Scientist: I have a 68-residue minibinder designed against the protein component of ribonuclease P from Rickettsia peacockii.

The target is: MSITSLKNQKEFELINKLGKKLHERYFILVIATKLPKIFLESKYNTFLGIKVSRKLSKKAVVRNKIKRRIRHLIRIIVSDSSFKAIKFAMIIIPRKGFEEINFSHLNYELSKVILRNM

The starting design is: NDEAYRQVKKNYRQGRRAILSEIAELKEEIRESGSEKERRDKREEIRALRKQLEADYRYYMDQIRKLQ

Structure prediction before any mutation:
Amino acid sequence: MSITSLKNQKEFELINKLGKKLHERYFILVIATKLPKIFLESKYNTFLGIKVSRKLSKKAVVRNKIKRRIRHLIRIIVSDSSFKAIKFAMIIIPRKGFEEINFSHLNYELSKVILRNM
Amino acid sequence: NDEAYRQVKKNYRQGRRAILSEIAELKEEIRESGSEKERRDKREEIRALRKQLEADYRYYMDQIRKLQ
Repeated sequence: MSITSLKNQKEFELINKLGKKLHERYFILVIATKLPKIFLESKYNTFLGIKVSRKLSKKAVVRNKIKRRIRHLIRIIVSDSSFKAIKFAMIIIPRKGFEEINFSHLNYELSKVILRNM
Repeated sequence: NDEAYRQVKKNYRQGRRAILSEIAELKEEIRESGSEKERRDKREEIRALRKQLEADYRYYMDQIRKLQ
């Protein structure tokens, strides 16, 4: 029931350094399950960072739409009982084509990669 | 085979919930906005998301047919 964002650049750098990097068709996933104390002491179970490159789109409106989509997809995915007892952090970096993929297909790809690497 | 069928249904339901959740957030932002341009842009976003609901349903039905 508890997802929050990575709060600042230092948290992004920490998760990027600690996390396992997974290169997928439509996104790059950085996932960390061995978390520093500041995350372990948090009431939140999931810590989400999103990086949308200007190379993907120069329009901020488009980049923000992609960020909104990711936030809502991950919130629904991690609300599933498979994820409730597990603390982890991740960074999602969408690749070209991310915004054109059907939500159910994207949900499958994200869920699969996250579950396999916990 | 039953596992694949259940997974396709779950993926569809979760994707649909995510789209509807996004629409709900946009509707709230429209109610709170003081900018007519911002409200118009967000209404266009909702229209695009509704089209994605339709496209996602067609994708789901195609996936179900492939399992038959």

How does it sit?

Colleague: Every structure and binding outcome here is computed, with nothing measured. The binder lays two helices against a mostly helical surface. Helix 1 runs from the target's Y108, past I76 and H72, to R68 and R71. Helix 2 reaches from the target's K65 and R69 to F103 and S104.

Scientist: Binder Q52, in helix 2, hydrogen-bonds to target R69 and rests against F103. What does Q52→D do?

Colleague: Predicted binding is essentially unchanged, so the starting design remains the running best. The aspartate forms a salt bridge with R69 and still touches F103. Binder D56 loses its hydrogen bond to the F103 backbone, which may offset the new charge pair.

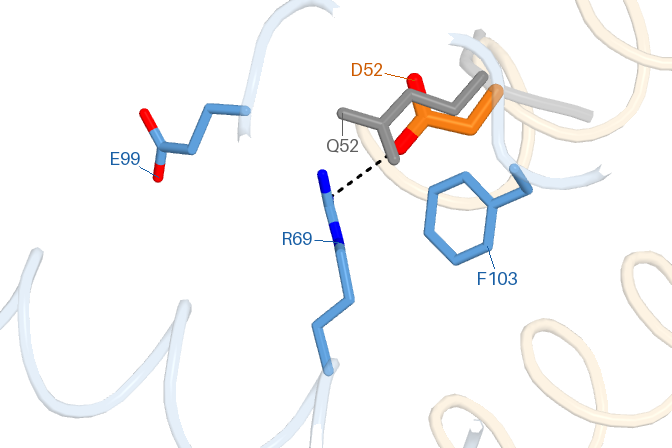
Q52→D beside target R69, E99 and F103, with the old side chain gray, the new one orange and target residues blue. Here and below, any dashes link polar atoms that lie close in one sampled model; the discussion ignores those that don't recur across predictions.

Scientist: In helix 1, binder Q14 touches target I76 and hydrogen-bonds to N107. What about Q14→N?

Colleague: It is probably disfavored by the calculation, and is not kept. Asparagine stays against I76 but loses N107, plausibly because it is one carbon shorter.

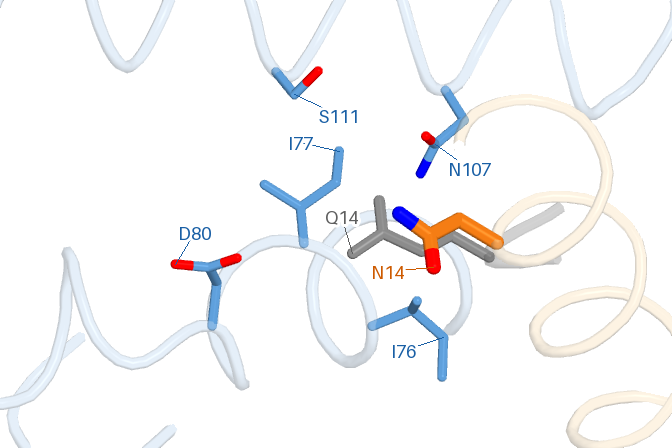
Q14→N with target I76, D80 and N107.

Scientist: Binder D56, in helix 2, lies against target F103 and hydrogen-bonds to the backbone of F103 and S104. How does D56→M fare?

Colleague: It is predicted to weaken binding greatly, and no reliable binding arrangement emerges. Aspartate suits the exposed backbone amides at the start of a helix. Methionine cannot satisfy them in the same way, which likely costs the binder an anchor.

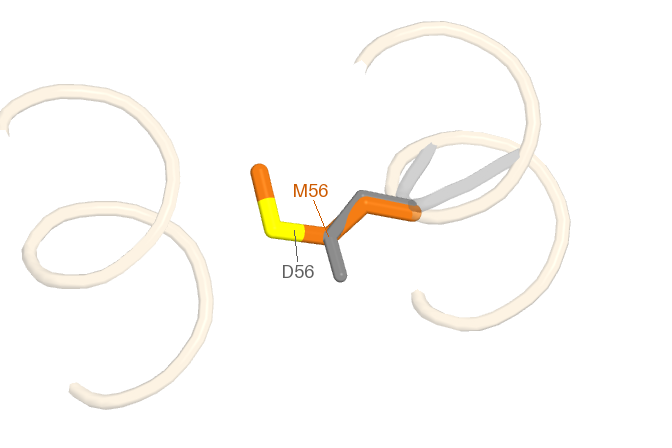
D56→M, with the old binder laid onto the new pose and no target residue near enough to draw.

Scientist: Binder G15, in helix 1, only grazes target F103 and S104. What happens with G15→I?

Colleague: The calculation strongly disfavors it and cannot place the binder with confidence. My inference is that glycine lets the helix approach closely, leaving no room for a branched side chain.

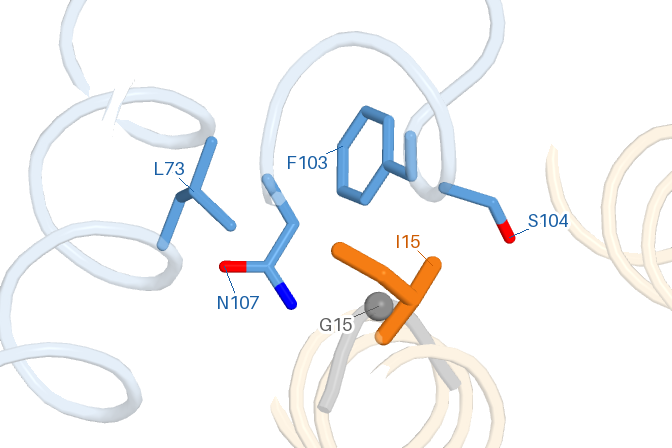
G15→I near target L73, F103, S104 and N107.

Scientist: Also in helix 1, binder I19 contacts target F103, while binder E22 lies against target R68 and H72. And I19→V/E22→D?

Colleague: That variant is predicted to diminish binding sharply, with no dependable pose. Both side chains get shorter and may fall short of their partners, but I cannot separate their effects.

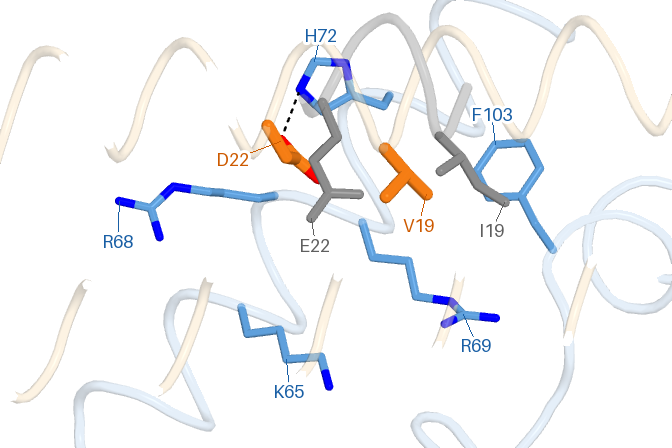
I19→V/E22→D with target K65, R68, R69, H72 and F103.

Scientist: Take N11→I/L49→D. Binder N11, in helix 1, meets target S104 and Y108, and binder L49, in helix 2, just brushes target R69 and F103.

Colleague: The pair is heavily disfavored by the calculation, and the binder's placement becomes uncertain. Losing a polar amide near S104 could matter, as could putting a charge beside the F103 ring. Either change, or both, may be responsible.

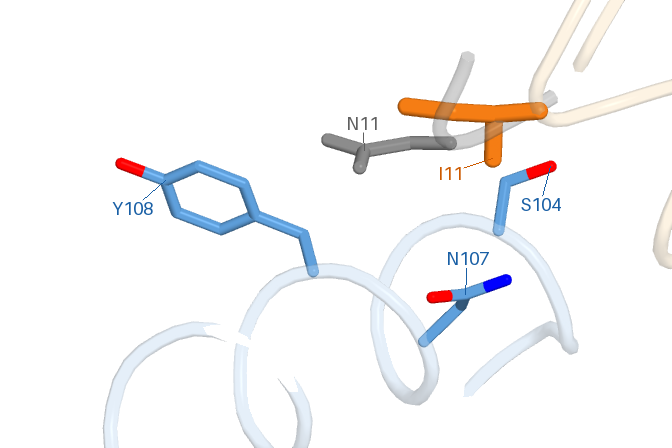
N11→I beside target S104, N107 and Y108.

Scientist: Back at binder Q14, which contacts target I76 and N107, what does Q14→F give?

Colleague: It is predicted to weaken binding severely, leaving no trustworthy contacts to read. The rigid ring may be too bulky here, and it lacks the amide that can hydrogen-bond to N107.

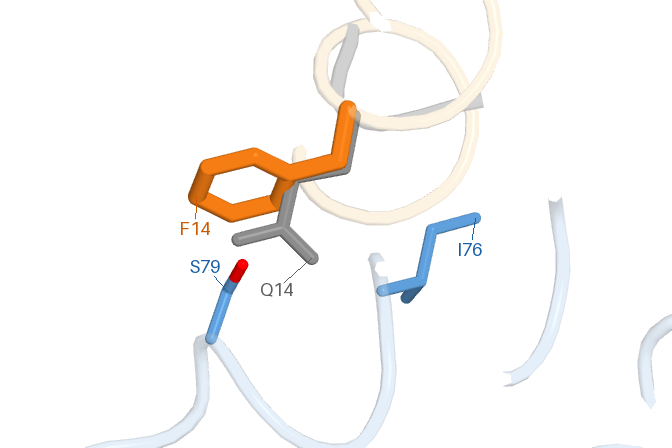
Q14→F near target I76 and S79, with the old binder laid onto the new pose.

Scientist: In helix 2, binder K42 sits near the similarly charged target R68, and binder Q52 contacts target R69 and F103. How about K42→Y/Q52→A?

Colleague: The calculation disfavors it by a wide margin and finds no convincing complex. Any relief from charge repulsion may be outweighed by tyrosine's bulk or by losing the glutamine's contacts. The starting design is still the running best.

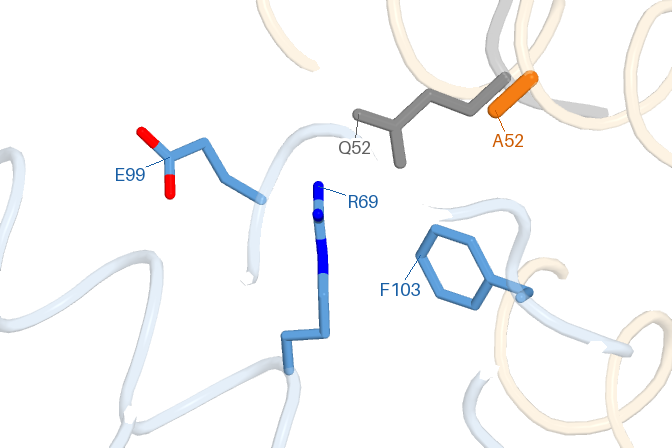
Q52→A with target R69, E99 and F103.

Scientist: Binder E45, in helix 2, leans on target K65 and forms a salt bridge with R68. What does E45→D do?

Colleague: It is predicted to strengthen binding, and this variant becomes the running best. The aspartate still lies against K65, and its salt bridge moves from R68 to that lysine. Binder E25 and E29 already pair with target R68, so the shorter acid may spread negative charge more usefully over this basic patch.

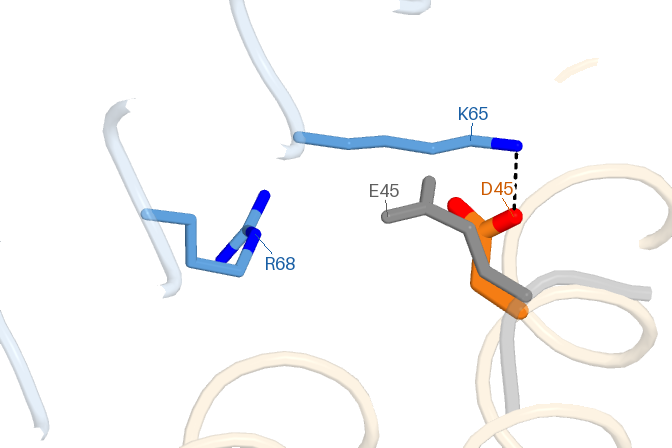
E45→D beside target K65 and R68.

Scientist: From there, consider I19→M/D45→E. Binder I19 touches target F103, and binder D45 now pairs with target K65.

Colleague: Predicted binding stays about level, so neither change is kept. Methionine maintains the F103 contact, and the glutamate returns to target R68. Binder E22 gains a salt bridge with target R69, while binder A18 loses touch with F103. Methionine might compensate for undoing the aspartate, though it is not tested alone.

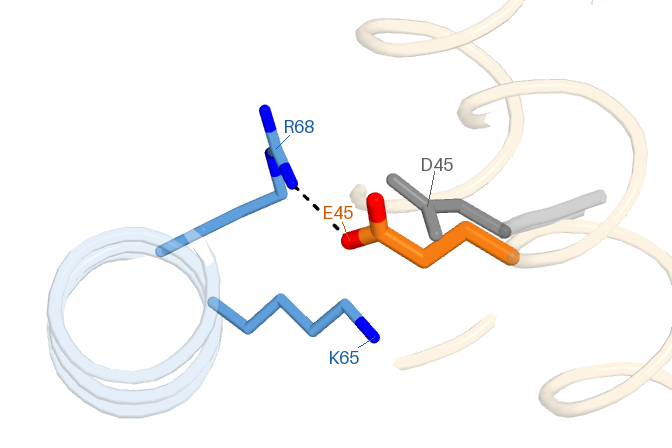
D45→E, from I19→M/D45→E, with target K65 and R68.

Scientist: And Q7→L/D45→E? Binder Q7, in helix 1, rests on target Y108, with binder D45 again starting at target K65.

Colleague: This one is probably disfavored by the calculation, and the running best stands. Leucine keeps the Y108 contact, the glutamate pairs with target R68, and binder N11 gains hydrogen bonds to target N107 and the Y108 backbone. Binder A18 again loses target F103. Giving up D45 could explain the result without leucine being at fault.

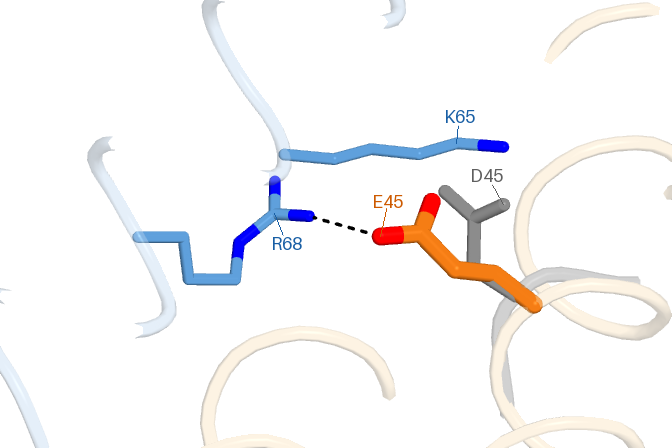
D45→E, from Q7→L/D45→E, with target K65 and R68.

Scientist: In helix 1, binder A18 nestles against target L73 and F103, and binder S21 hydrogen-bonds to target H72 and R75. What of A18→Y/S21→N?

Colleague: Together they are predicted to diminish binding greatly, and the binder has no well-defined position. Both changes enlarge small residues facing the target, so crowding seems likely, though neither can be singled out.

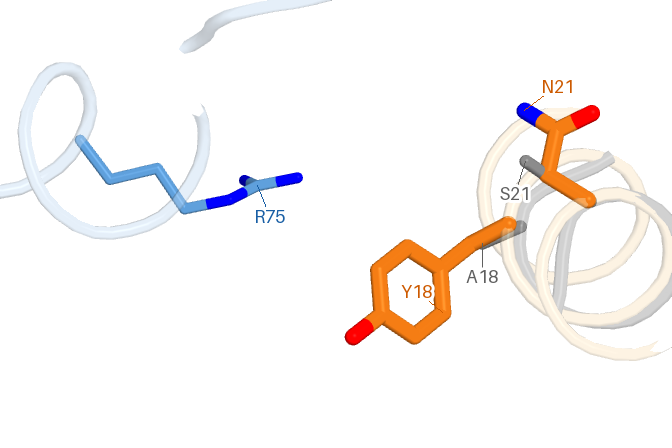
A18→Y/S21→N near target R75, with the old binder laid onto the new pose.

Scientist: Binder Q14 still contacts target I76 and N107. How does Q14→N fare with D45 in the binder?

Colleague: The calculation shows no clear preference, and the change is not kept. Asparagine again holds I76 and loses N107. Taken with the earlier, uncertain penalty, this suggests the hydrogen bond contributes modestly at most.

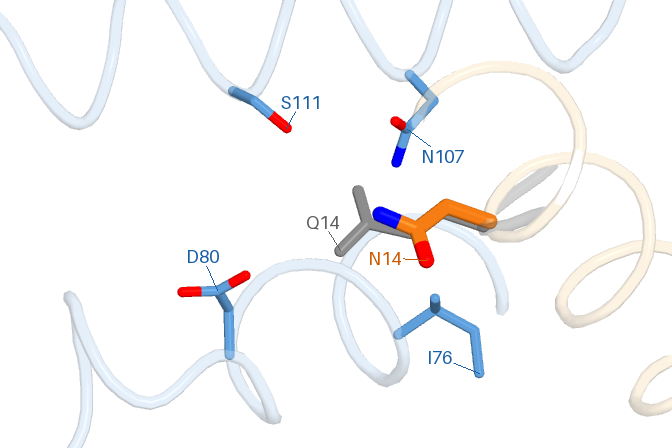
Q14→N among target I76, D80, N107 and S111.

Scientist: What about Q14→N/E22→I? That combines the same change beside target I76 and N107 with replacing the glutamate that lies against target R68 and H72.

Colleague: It is predicted to boost binding greatly, and both changes enter the running best. Binder I22 keeps the R68 and H72 contacts and adds target F103, which binder L49 now also meets. Binder N14 retains I76 and this time hydrogen-bonds to N107, as does binder N11.

Since Q14→N alone makes little difference, the gain points to E22→I, at least alongside N14. The glutamate has no salt bridge in the preceding running best, so its charge may be poorly repaid there. Isoleucine likely fits better against the aromatic rings and the arginine's hydrocarbon stem.

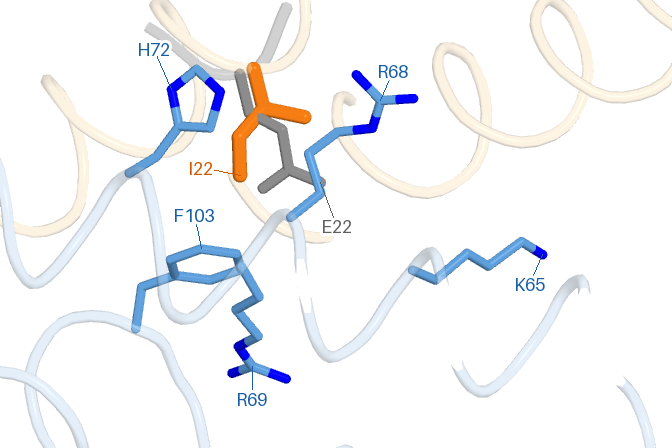
E22→I with target K65, R68, R69, H72 and F103.

Scientist: Binder I19 contacts target F103, while binder E54, in helix 2, has no consistent target partner. How does I19→M/E54→K do?

Colleague: It is slightly favored by the calculation, and both changes carry forward. Methionine lies against F103, the lysine finds no lasting target contact, and binder D41 now touches target V61. A flexible methionine may settle better on the ring, but the contacts don't reveal which change helps.

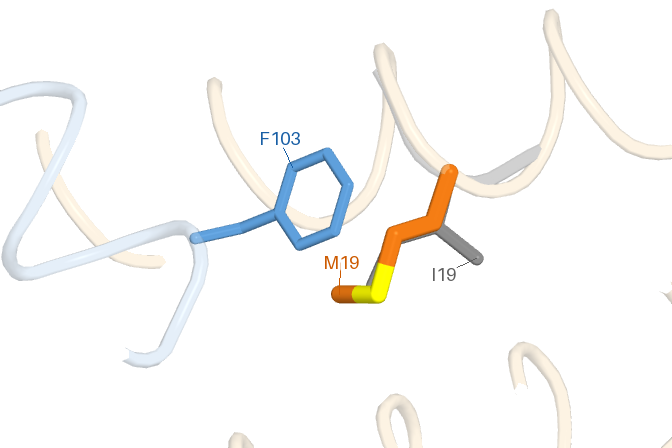
I19→M beside target F103.

Scientist: Binder E29, in helix 1, forms a salt bridge with target R68. What happens with E29→Q?

Colleague: It is predicted to weaken binding substantially, so E29 stays. Glutamine makes no stable target contact, and the binder shifts, bringing its A18 and I22 against target I76. Even the distant salt bridge between binder K10 and target D80 is lost. Because glutamine is about the size of glutamate, the charge likely helps hold the helix in register.

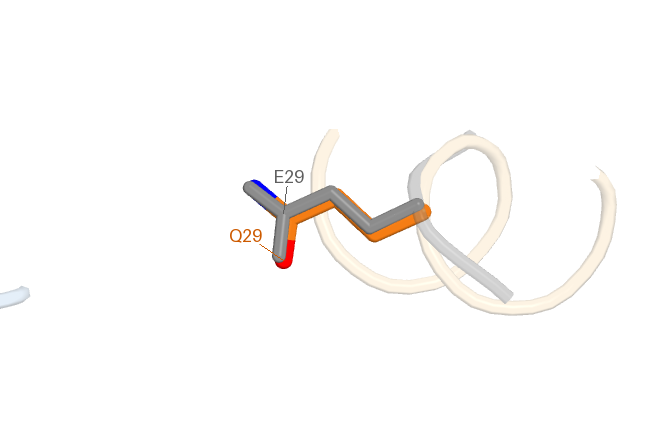
E29→Q, with the old binder laid onto the new pose and no target residue within drawing range.

Scientist: Which design comes out best overall?

Colleague: The one carrying Q14→N/I19→M/E22→I/E45→D/E54→K. The calculation strongly favors it over the start and models its interface with confidence.

Its sequence is: NDEAYRQVKKNYRNGRRAMLSIIAELKEEIRESGSEKERRDKREDIRALRKQLKADYRYYMDQIRKLQ

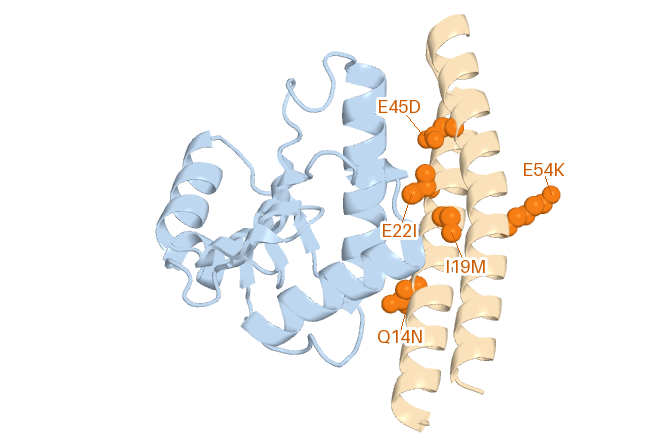
The whole final complex, with the target pale blue, the binder pale orange and side chains that differ from the start as orange spheres.

Scientist: So what does this target want from a binder?

Colleague: The predictions favor a nonpolar cluster around target F103, built from binder A18, M19, I22 and L49, with isoleucine at 22 linked to the largest gain. Beside it, they favor acids facing the basic helix. Binder E25 pairs with target R68 and R71, and binder E29 with R68. The short binder D45 touches target K65 and, in the final model, pairs with R69.

They also favor keeping binder D56 at the backbone of target S104, amides at binder 11 and 14 near target N107, and glycine at binder 15. They argue against bulk at binder 15, an aromatic ring at 14, and giving up the acid at 29 or 56. Less certainly, because those changes come in pairs, they discourage enlarging binder 18 and 21, shortening 19 and 22, charging 49 or trimming 52 to alanine.